The surface this nanobody covers is a patch of loops and helices on its target, a tyrosine-specific protein phosphatase domain-containing protein from Pseudomonadota. Every structure here is a prediction, and effects on binding are computed from the modelled interfaces rather than measured.

Target sequence: MGGVILPTRLLHKTSMTAERNPRWASVVDRSGNLHRMTDSLYRSEQPLKGHIDLLKSLGVATVISFRAFHSDWRLLEEAAMRRHRIPMHTWRIRDREVEEALRHIRTAETYGAVLIHCQHGADRTGLVSAMYRMVYQGWSKEEALDELLHGGYGFHSIWKNIPHYIERLDLAAFRERLAASPAS

Starting nanobody: QVQLVETGGGLVQAGGSLRLSCAASGNISNIDVMGWYRQAPGKQRELVAAIARNGRAFYADSVQGRFTISRDNAKNAVYLQMNSLTPEDTAVYFCNAIRFVPRSPDGLEDYWGQGTQVTVSS

In silico complex, binder last:
């Protein structure tokens, strides 16, 4: 038996087609732009009523929205999910909004899986996802930017401010601010 | 040295319409986002609508379906068509323009008009 099938599978895995980076958030449901970042963290576009059963089946207990002008209240009230809203304008990202998002994700993960989203799941959600990778998973700026821009989530190139935010970031100072606040 | 000049404000009865216009003066070929904010007495300034260079528009929930933002990139102008006005729309309306600038501390330059009064009588 030994080894005959392994060479064929290895060749297929390594040389057949260019594949998506396996570290990037994996596809769960294309209809909602739903991807899994970690066992406890998902990202998507604006969830709709038809998406709720899938989110519950994945163990999502908390939904965090970055939309400035939309509330998930009615949708999530009926689903008995925790909700949190951190309004962000795509053209004007602020450090305190990103810090709040990262803290809330960590806190919310203690209650079950977390979904983060904005309208399209690509720009504001992409930024917070990239920050999560760098701050909590030790990714480089280049690795996080690559996922943001090329991960297939639909990042809109008009938002040049978003890649520039990551490029300008003093990550060490950001981590220090984030660590200084958890005391209560 | 960008200056924003708003026009089109005034007094209108509830249910009526107004169209706000704002043009940017100066040599400005790179305005990334234009928008309208408003401030009622005793309240914080709030976003009403914004529009990116590619025409993608954003609206506050309170104005969705009643207001339409548009822009003319050749004129560096932004417009707000306000329909079905109510007294709650009474405020000073400010034009805003944003350029994404890598070298600035916030990564952007932010320009504001002087504001134009909109008053909706009942």
């Amino acid at each position: 038996m030994g080894g005959v099938i392994l060479p064929t599978r290895l060749l297929h895995k390594t040389s057949m087609t260019a594949e998506r980076n396996p570290r990037w958030a994996s596809v769960v449901d294309r209809s909602g732009n739903l991807h899994r970042m970690t066992d406890s963290l998902y990202r998507s576009e604006q969830p709709l009523k038809g998406h709720i059963d899938l989110l519950k089946s994945l163990g999502v207990a908390t939904v965090i929205s970055f939309r400035a002008f939309h509330s998930d209240w009615r949708l999530l009230e009926e689903a008995a999910m925790r909700r949190h809203r951190i309004p962000m304008h795509t053209w004007r990202i602020r450090d305190r909004e990103v810090e709040e998002a990262l803290r809330h994700i960590r806190t919310a993960e203690t209650y079950g899986a977390v979904l983060i989203h904005c309208q399209h799941g690509a720009d504001r959600t992409g930024l917070v996802s990239a920050m999560y990778r760098m701050v909590y998973q030790g990714w480089s700026k280049e690795e996080a930017l690559d996922e943001l821009l090329h991960g297939g989530y639909g990042f809109h190139s008009i938002w040049k401010n978003i890649p520039h935010y990551i490029e300008r970031l003093d990550l060490a100072a950001f981590r220090e601010r984030l660590a200084a606040s958890p005391a209560s | 040295q960008v200056q924003l000049v708003e026009t089109g404000g005034g007094l209108v009865q509830a249910g009526g319409s107004l169209r706000l216009s704002c043009a940017a003066s100066g040599n400005i070929s790179n305005i990334d986002v234009m928008g309208w904010y408003r401030q009622a007495p005793g309240k914080q300034r709030e976003l009403v609508a914004a529009i990116a260079r590619n025409g993608r528009a954003f609206y506050a929930d309170s104005v969705q379906g009643r207001f339409t933002i548009s822009r003319d990139n050749a004129k560096n102008a932004v417009y707000l068509q306000m329909n079905s006005l109510t007294p709650e729309d009474t405020a000073v309306y400010f034009c805003n323009a944003i350029r994404f600038v890598p070298r600035s501390p916030d990564g952007l330059e932010d320009y504001w008009g002087q504001g134009t009064q909109v008053t909706v009588s009942s």

Numbering runs sequentially along each chain, not by an antibody scheme. At the start, the binder's framework and CDR loops lie over target residues including Phe69, Trp91, Arg92, Trp159 and His164. Each mutant is compared with the parent sequence, the best design up to that point.

## Mutant 1

Binder Arg56 hydrogen-bonds to target His120 and forms a salt bridge with Asp123, near the like-charged Arg124. Binder Ile98 rests on target Trp91. How does Arg56Ile/Ile98Phe affect binding strength?

Predicted strength falls sharply. Ile56 lies against target His156, and Phe98 still meets Trp91, but binder Val33 loses touch with that ring. New backbone hydrogen bonds to target Phe69 and His164 apparently cannot offset the lost polar contacts or altered packing.

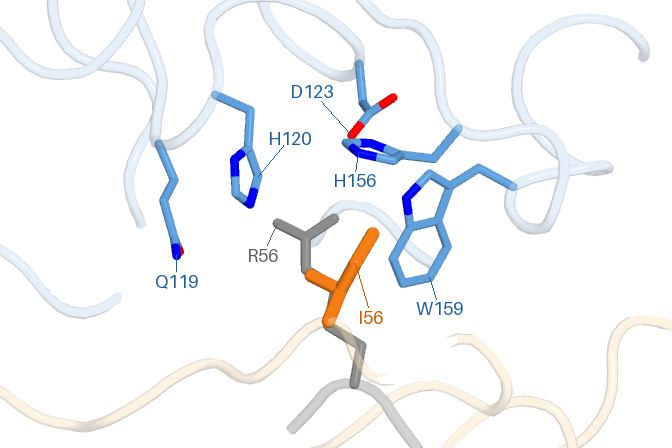
Arg56Ile, with the old side chain gray, the new one orange, and target residues including His120, Asp123 and His156 blue. Dashes in these pictures mark polar contacts in a single prediction; the text counts only contacts that most of the models share.

## Mutant 2

Binder Tyr59 grazes target Phe69, while Ile98 contacts target Trp91. What does Tyr59Leu/Ile98Gln do to complex formation?

It is predicted to be strongly disfavoured, and no reliable pose emerges. A polar amide may suit the tryptophan ring poorly, though neither substitution is tested alone.

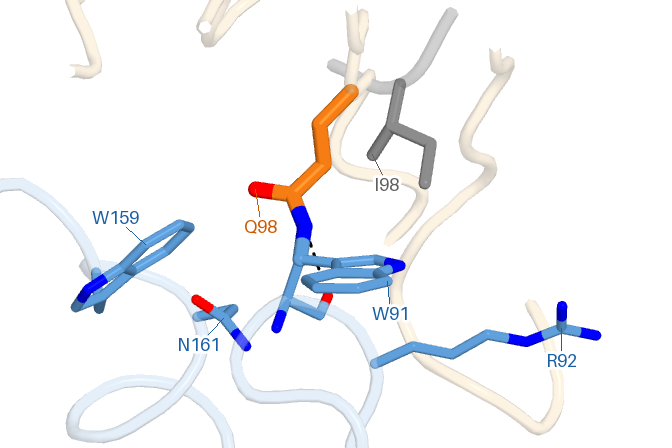
Ile98Gln near target Trp91, Arg92, Trp159 and Asn161.

## Mutant 3

In the binder's CDR3, Pro102 touches target His164 and Leu108 touches target Arg92. If you try Pro102Arg/Leu108Tyr, what do you anticipate?

A predicted improvement, making this the parent sequence. Both contacts persist, and Arg102 adds a salt bridge to target Glu167. Binder Tyr37, Asn96 and the Arg103 backbone gain hydrogen bonds to target Trp91, Arg92 and Arg168, respectively. Binder Ala52 leaves target Trp159, and Arg56 no longer sits close to target Arg124. Better polar pairing probably helps, but the credit cannot be divided.

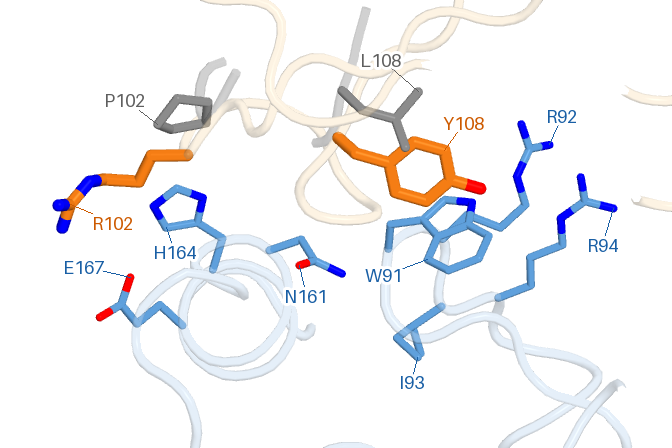
Pro102Arg/Leu108Tyr near target Arg92, His164 and Glu167.

## Mutant 4

Binder Asp106 sits near target Asp95, another negative charge. What is the impact of Asp106Tyr on binding strength?

Computed strength increases, and the substitution is carried forward. Tyr106 settles against target Arg94, Asp95 and Tyr165. The neutral ring likely relieves repulsion while covering more surface.

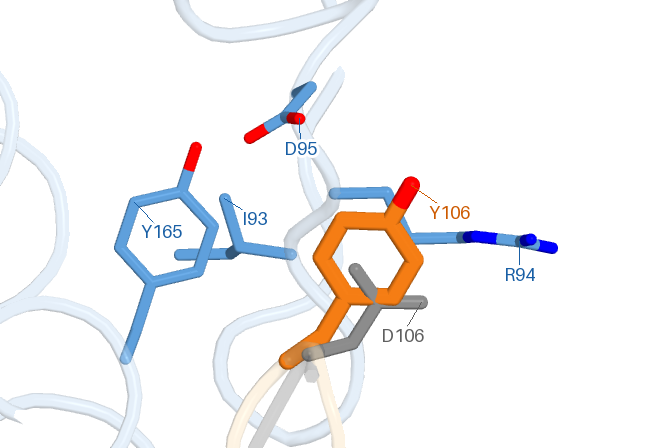
Asp106Tyr beside target Arg94, Asp95 and Tyr165.

## Mutant 5

Binder Val33 contacts target Trp91, and Gly107 skims target Asn161, His164 and Tyr165. How does complex formation respond to Val33Trp/Gly107Asn?

It is predicted to be heavily disfavoured. No dependable bound arrangement is found. Both substitutions add bulk, so crowding at either site is plausible.

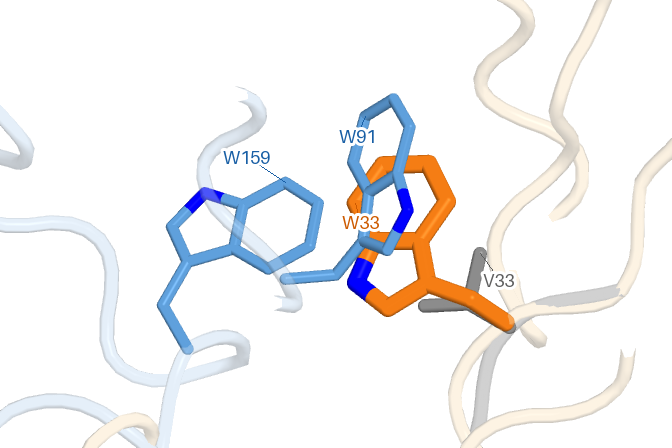
Val33Trp laid onto the parent pose, with target Trp91 and Trp159.

## Mutant 6

Binder Ile98 lies against target Trp91, and Ser104 brushes target Arg168. What would you expect from Ile98Met/Ser104Asn?

A steep decline in predicted binding, with the binder's placement uncertain. Flexible methionine may fit the ring less well than branched isoleucine, although Asn104 could contribute.

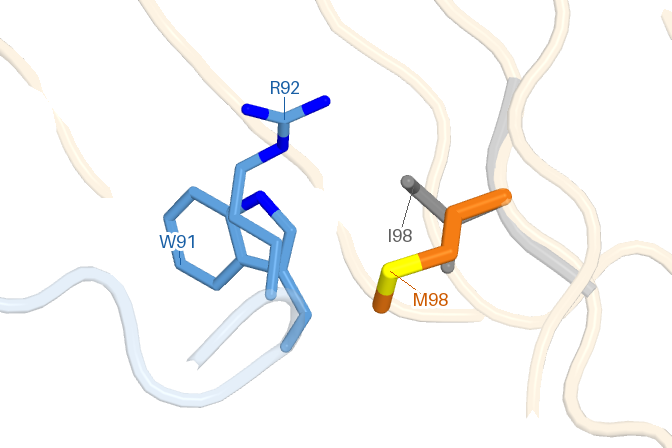
Ile98Met laid onto the parent pose, with target Trp91 and Arg92.

## Mutant 7

Ile98His changes only that same binder contact with target Trp91. What happens to binding strength?

Modelled strength drops greatly, leaving no trustworthy pose. Here position 98 alone is responsible, which suggests that the site prefers isoleucine's shape and nonpolar character to a polar ring.

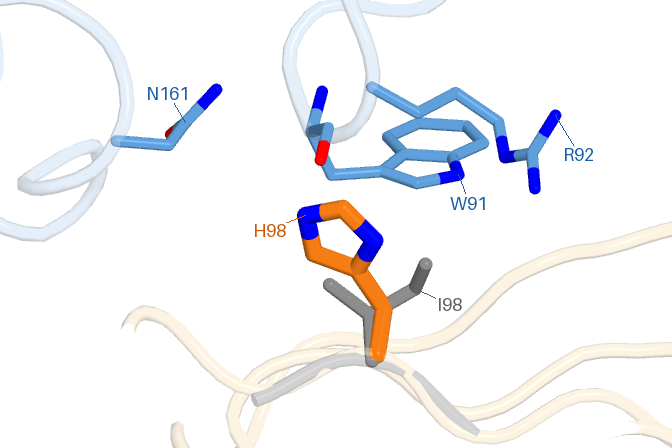
Ile98His laid onto the parent pose, with target Trp91, Arg92 and Asn161.

## Mutant 8

Binder Tyr108 leans on target Arg92. What do you predict for complex formation with Tyr108Gly?

It is computed to be far less favourable, with no convincing complex. Glycine removes the ring that covers the arginine and may also loosen the loop.

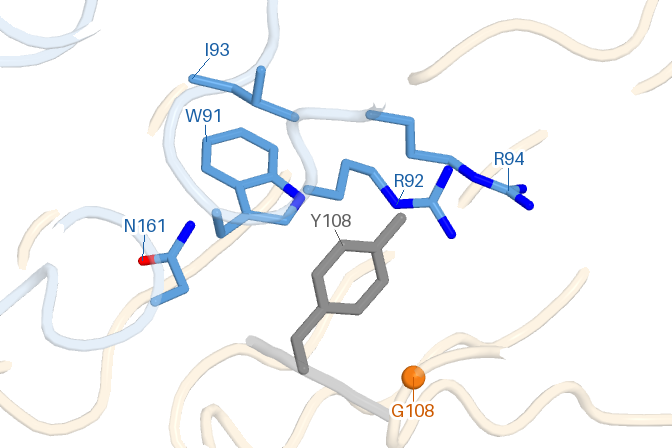
Tyr108Gly laid onto the parent pose, with target Trp91, Arg92 and Arg94.

## Mutant 9

Binder Arg102 contacts target His164 and pairs with Glu167, while Gly107 lightly touches target Asn161, His164 and Tyr165. How would binding fare with Arg102Lys/Gly107Lys?

Much worse, by prediction. Lys102 keeps the His164 contact but not the salt bridge, Lys107 finds no steady partner, and binder Tyr106 loses target Arg94. Lysine may lack arginine's reach, or a side chain at 107 may displace the loop.

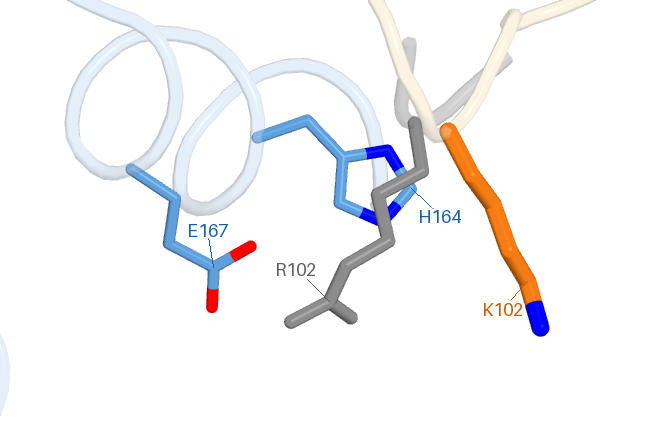
Arg102Lys beside target His164 and Glu167.

## Mutant 10

Binder Ile98 and Phe100 both meet target Trp91, and Phe100 also reaches target Trp159, Lys160 and Asn161. How does Ile98Glu/Phe100Trp affect binding strength?

Predicted strength decreases sharply, and the contacts cannot be modelled reliably. Burying a charge beside Trp91 could be costly, as could fitting a larger ring at 100.

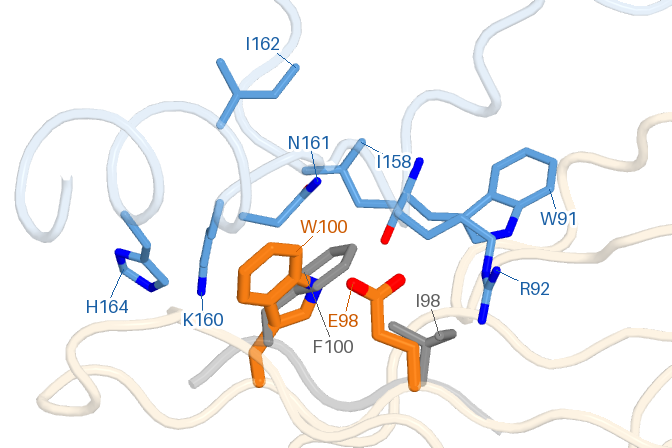
Ile98Glu/Phe100Trp laid onto the parent pose, with target Trp91, Lys160 and Asn161.

## Mutant 11

In the current parent sequence, Asn96 only just reaches target Arg92, and Pro105 has no consistent target contact. What does Asn96Arg/Pro105Tyr mean for complex formation?

It is predicted to be strongly disfavoured, with no settled pose. Arg96 might repel target Arg92, or losing proline might reshape CDR3.

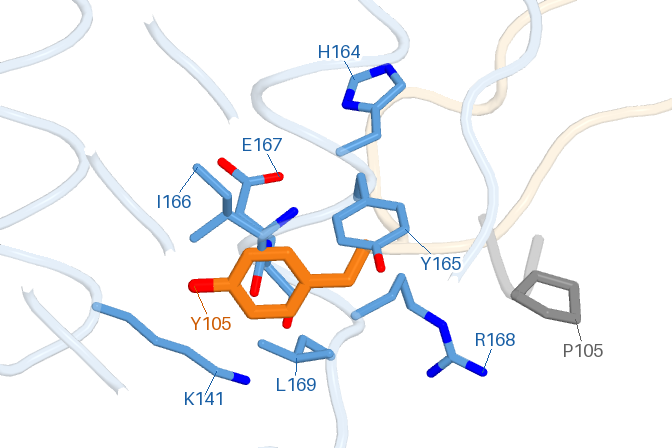
Pro105Tyr laid onto the parent pose, with target His164, Tyr165 and Arg168.

## Mutant 12

Binder Tyr59 makes only glancing contact with target Phe69. If you try Tyr59Arg, what do you anticipate?

Essentially no change in predicted binding, so the parent sequence stays. Arg59 touches Phe69 just as lightly, suggesting that this side chain contributes little.

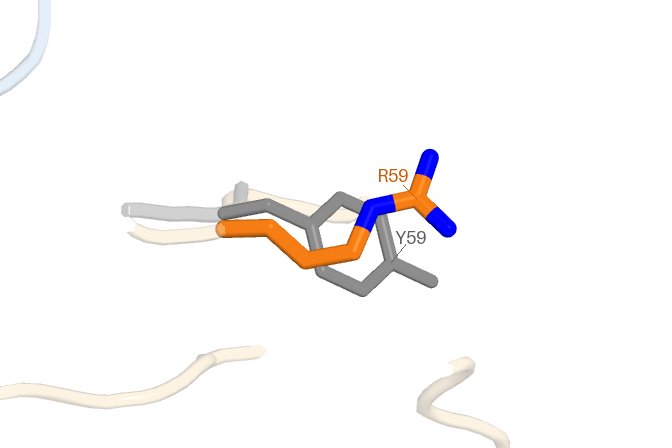
Tyr59Arg, with no target residue close enough to draw.

## Mutant 13

Binder Gly107 skims target Asn161, His164 and Tyr165, and Asp110 forms a salt bridge with target Arg92. What is the impact of Gly107Asn/Asp110Lys on binding strength?

Computed strength falls steeply, and no credible pose remains. Charge reversal likely turns attraction to Arg92 into repulsion, though replacing glycine may also matter.

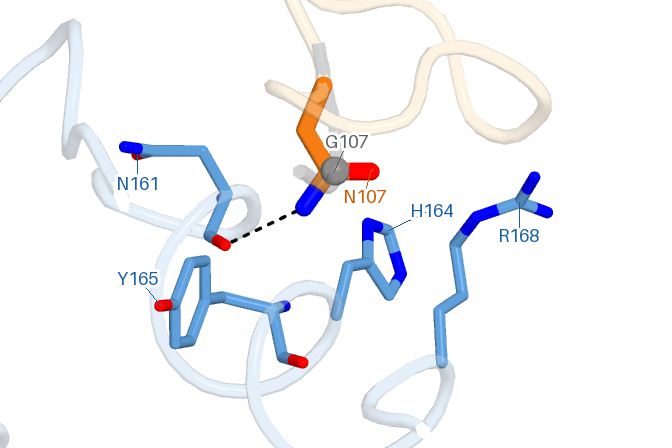
Gly107Asn near target Asn161, His164, Tyr165 and Arg168.

## Mutant 14

Binder Arg103 hydrogen-bonds through its backbone to target Arg168, which binder Ser104 brushes. How does complex formation respond to Arg103Gly/Ser104Ala?

It is predicted to be favoured, and both substitutions are kept. Gly103 retains the hydrogen bond and Ala104 the light touch, so the contacts do not explain the gain. Removing positive charge near Arg168 is one possibility.

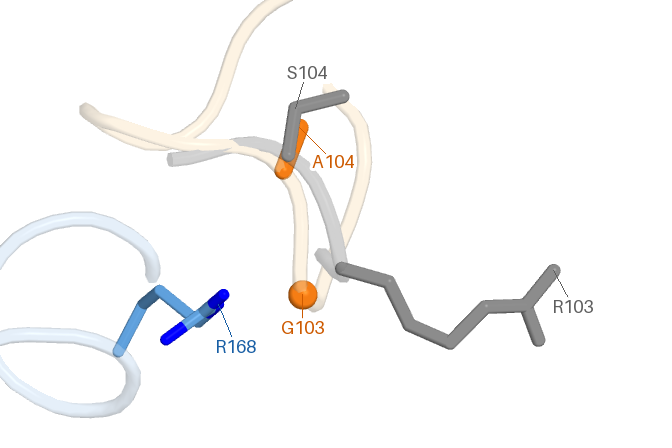
Arg103Gly/Ser104Ala beside target Arg168.

## Mutant 15

Binder Tyr59 still grazes target Phe69. What would you expect from Tyr59Ile?

About the same predicted binding, and the parent sequence is retained. Ile59 also grazes Phe69, consistent with a peripheral position. Binder Tyr37 loses its hydrogen bond to target Trp91 without evident cost.

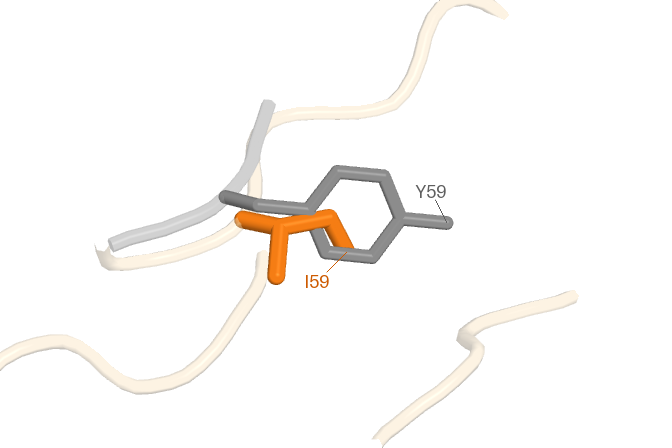
Tyr59Ile, with no target residue close enough to draw.

## What the target wants

The best design is mutant 14, which carries Pro102Arg/Arg103Gly/Ser104Ala/Asp106Tyr/Leu108Tyr. Its interface is confidently modelled, and its predicted binding is far better than the starting nanobody's.

Final sequence: QVQLVETGGGLVQAGGSLRLSCAASGNISNIDVMGWYRQAPGKQRELVAAIARNGRAFYADSVQGRFTISRDNAKNAVYLQMNSLTPEDTAVYFCNAIRFVRGAPYGYEDYWGQGTQVTVSS

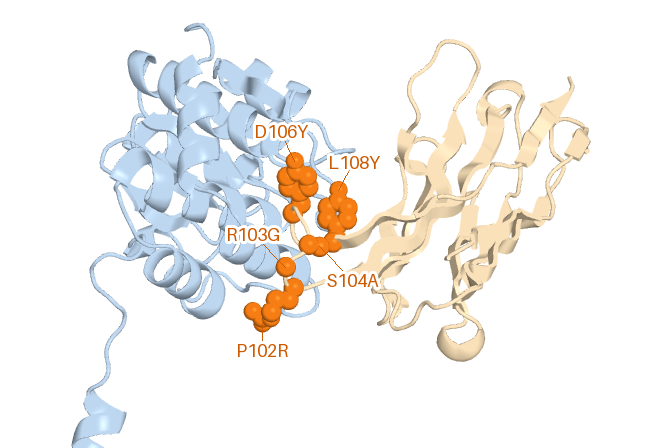
The final complex, with the target pale blue, the binder pale orange, and side chains that differ from the start as orange spheres.

The predictions favour a hydrophobic cradle around target Trp91, built from binder Val33, Leu47, Ala50, Phe58, Ile98 and Phe100. Isoleucine looks best at 98: every mutant replacing it fares far worse, though only histidine is tested alone.

Around this core, they favour binder Tyr108 and a negative Asp110 against target Arg92, a neutral aromatic at binder 106 beside target Asp95, and arginine at binder 102 to reach target Glu167. Small residues suit binder 103 and 104 as a pair, while position 59 tolerates arginine or isoleucine.

The predictions argue against stripping the ring from binder 108 or placing like charges face to face. They also caution against replacing binder Arg56 or enlarging Val33, Phe100 or Gly107, although that evidence comes only from paired substitutions.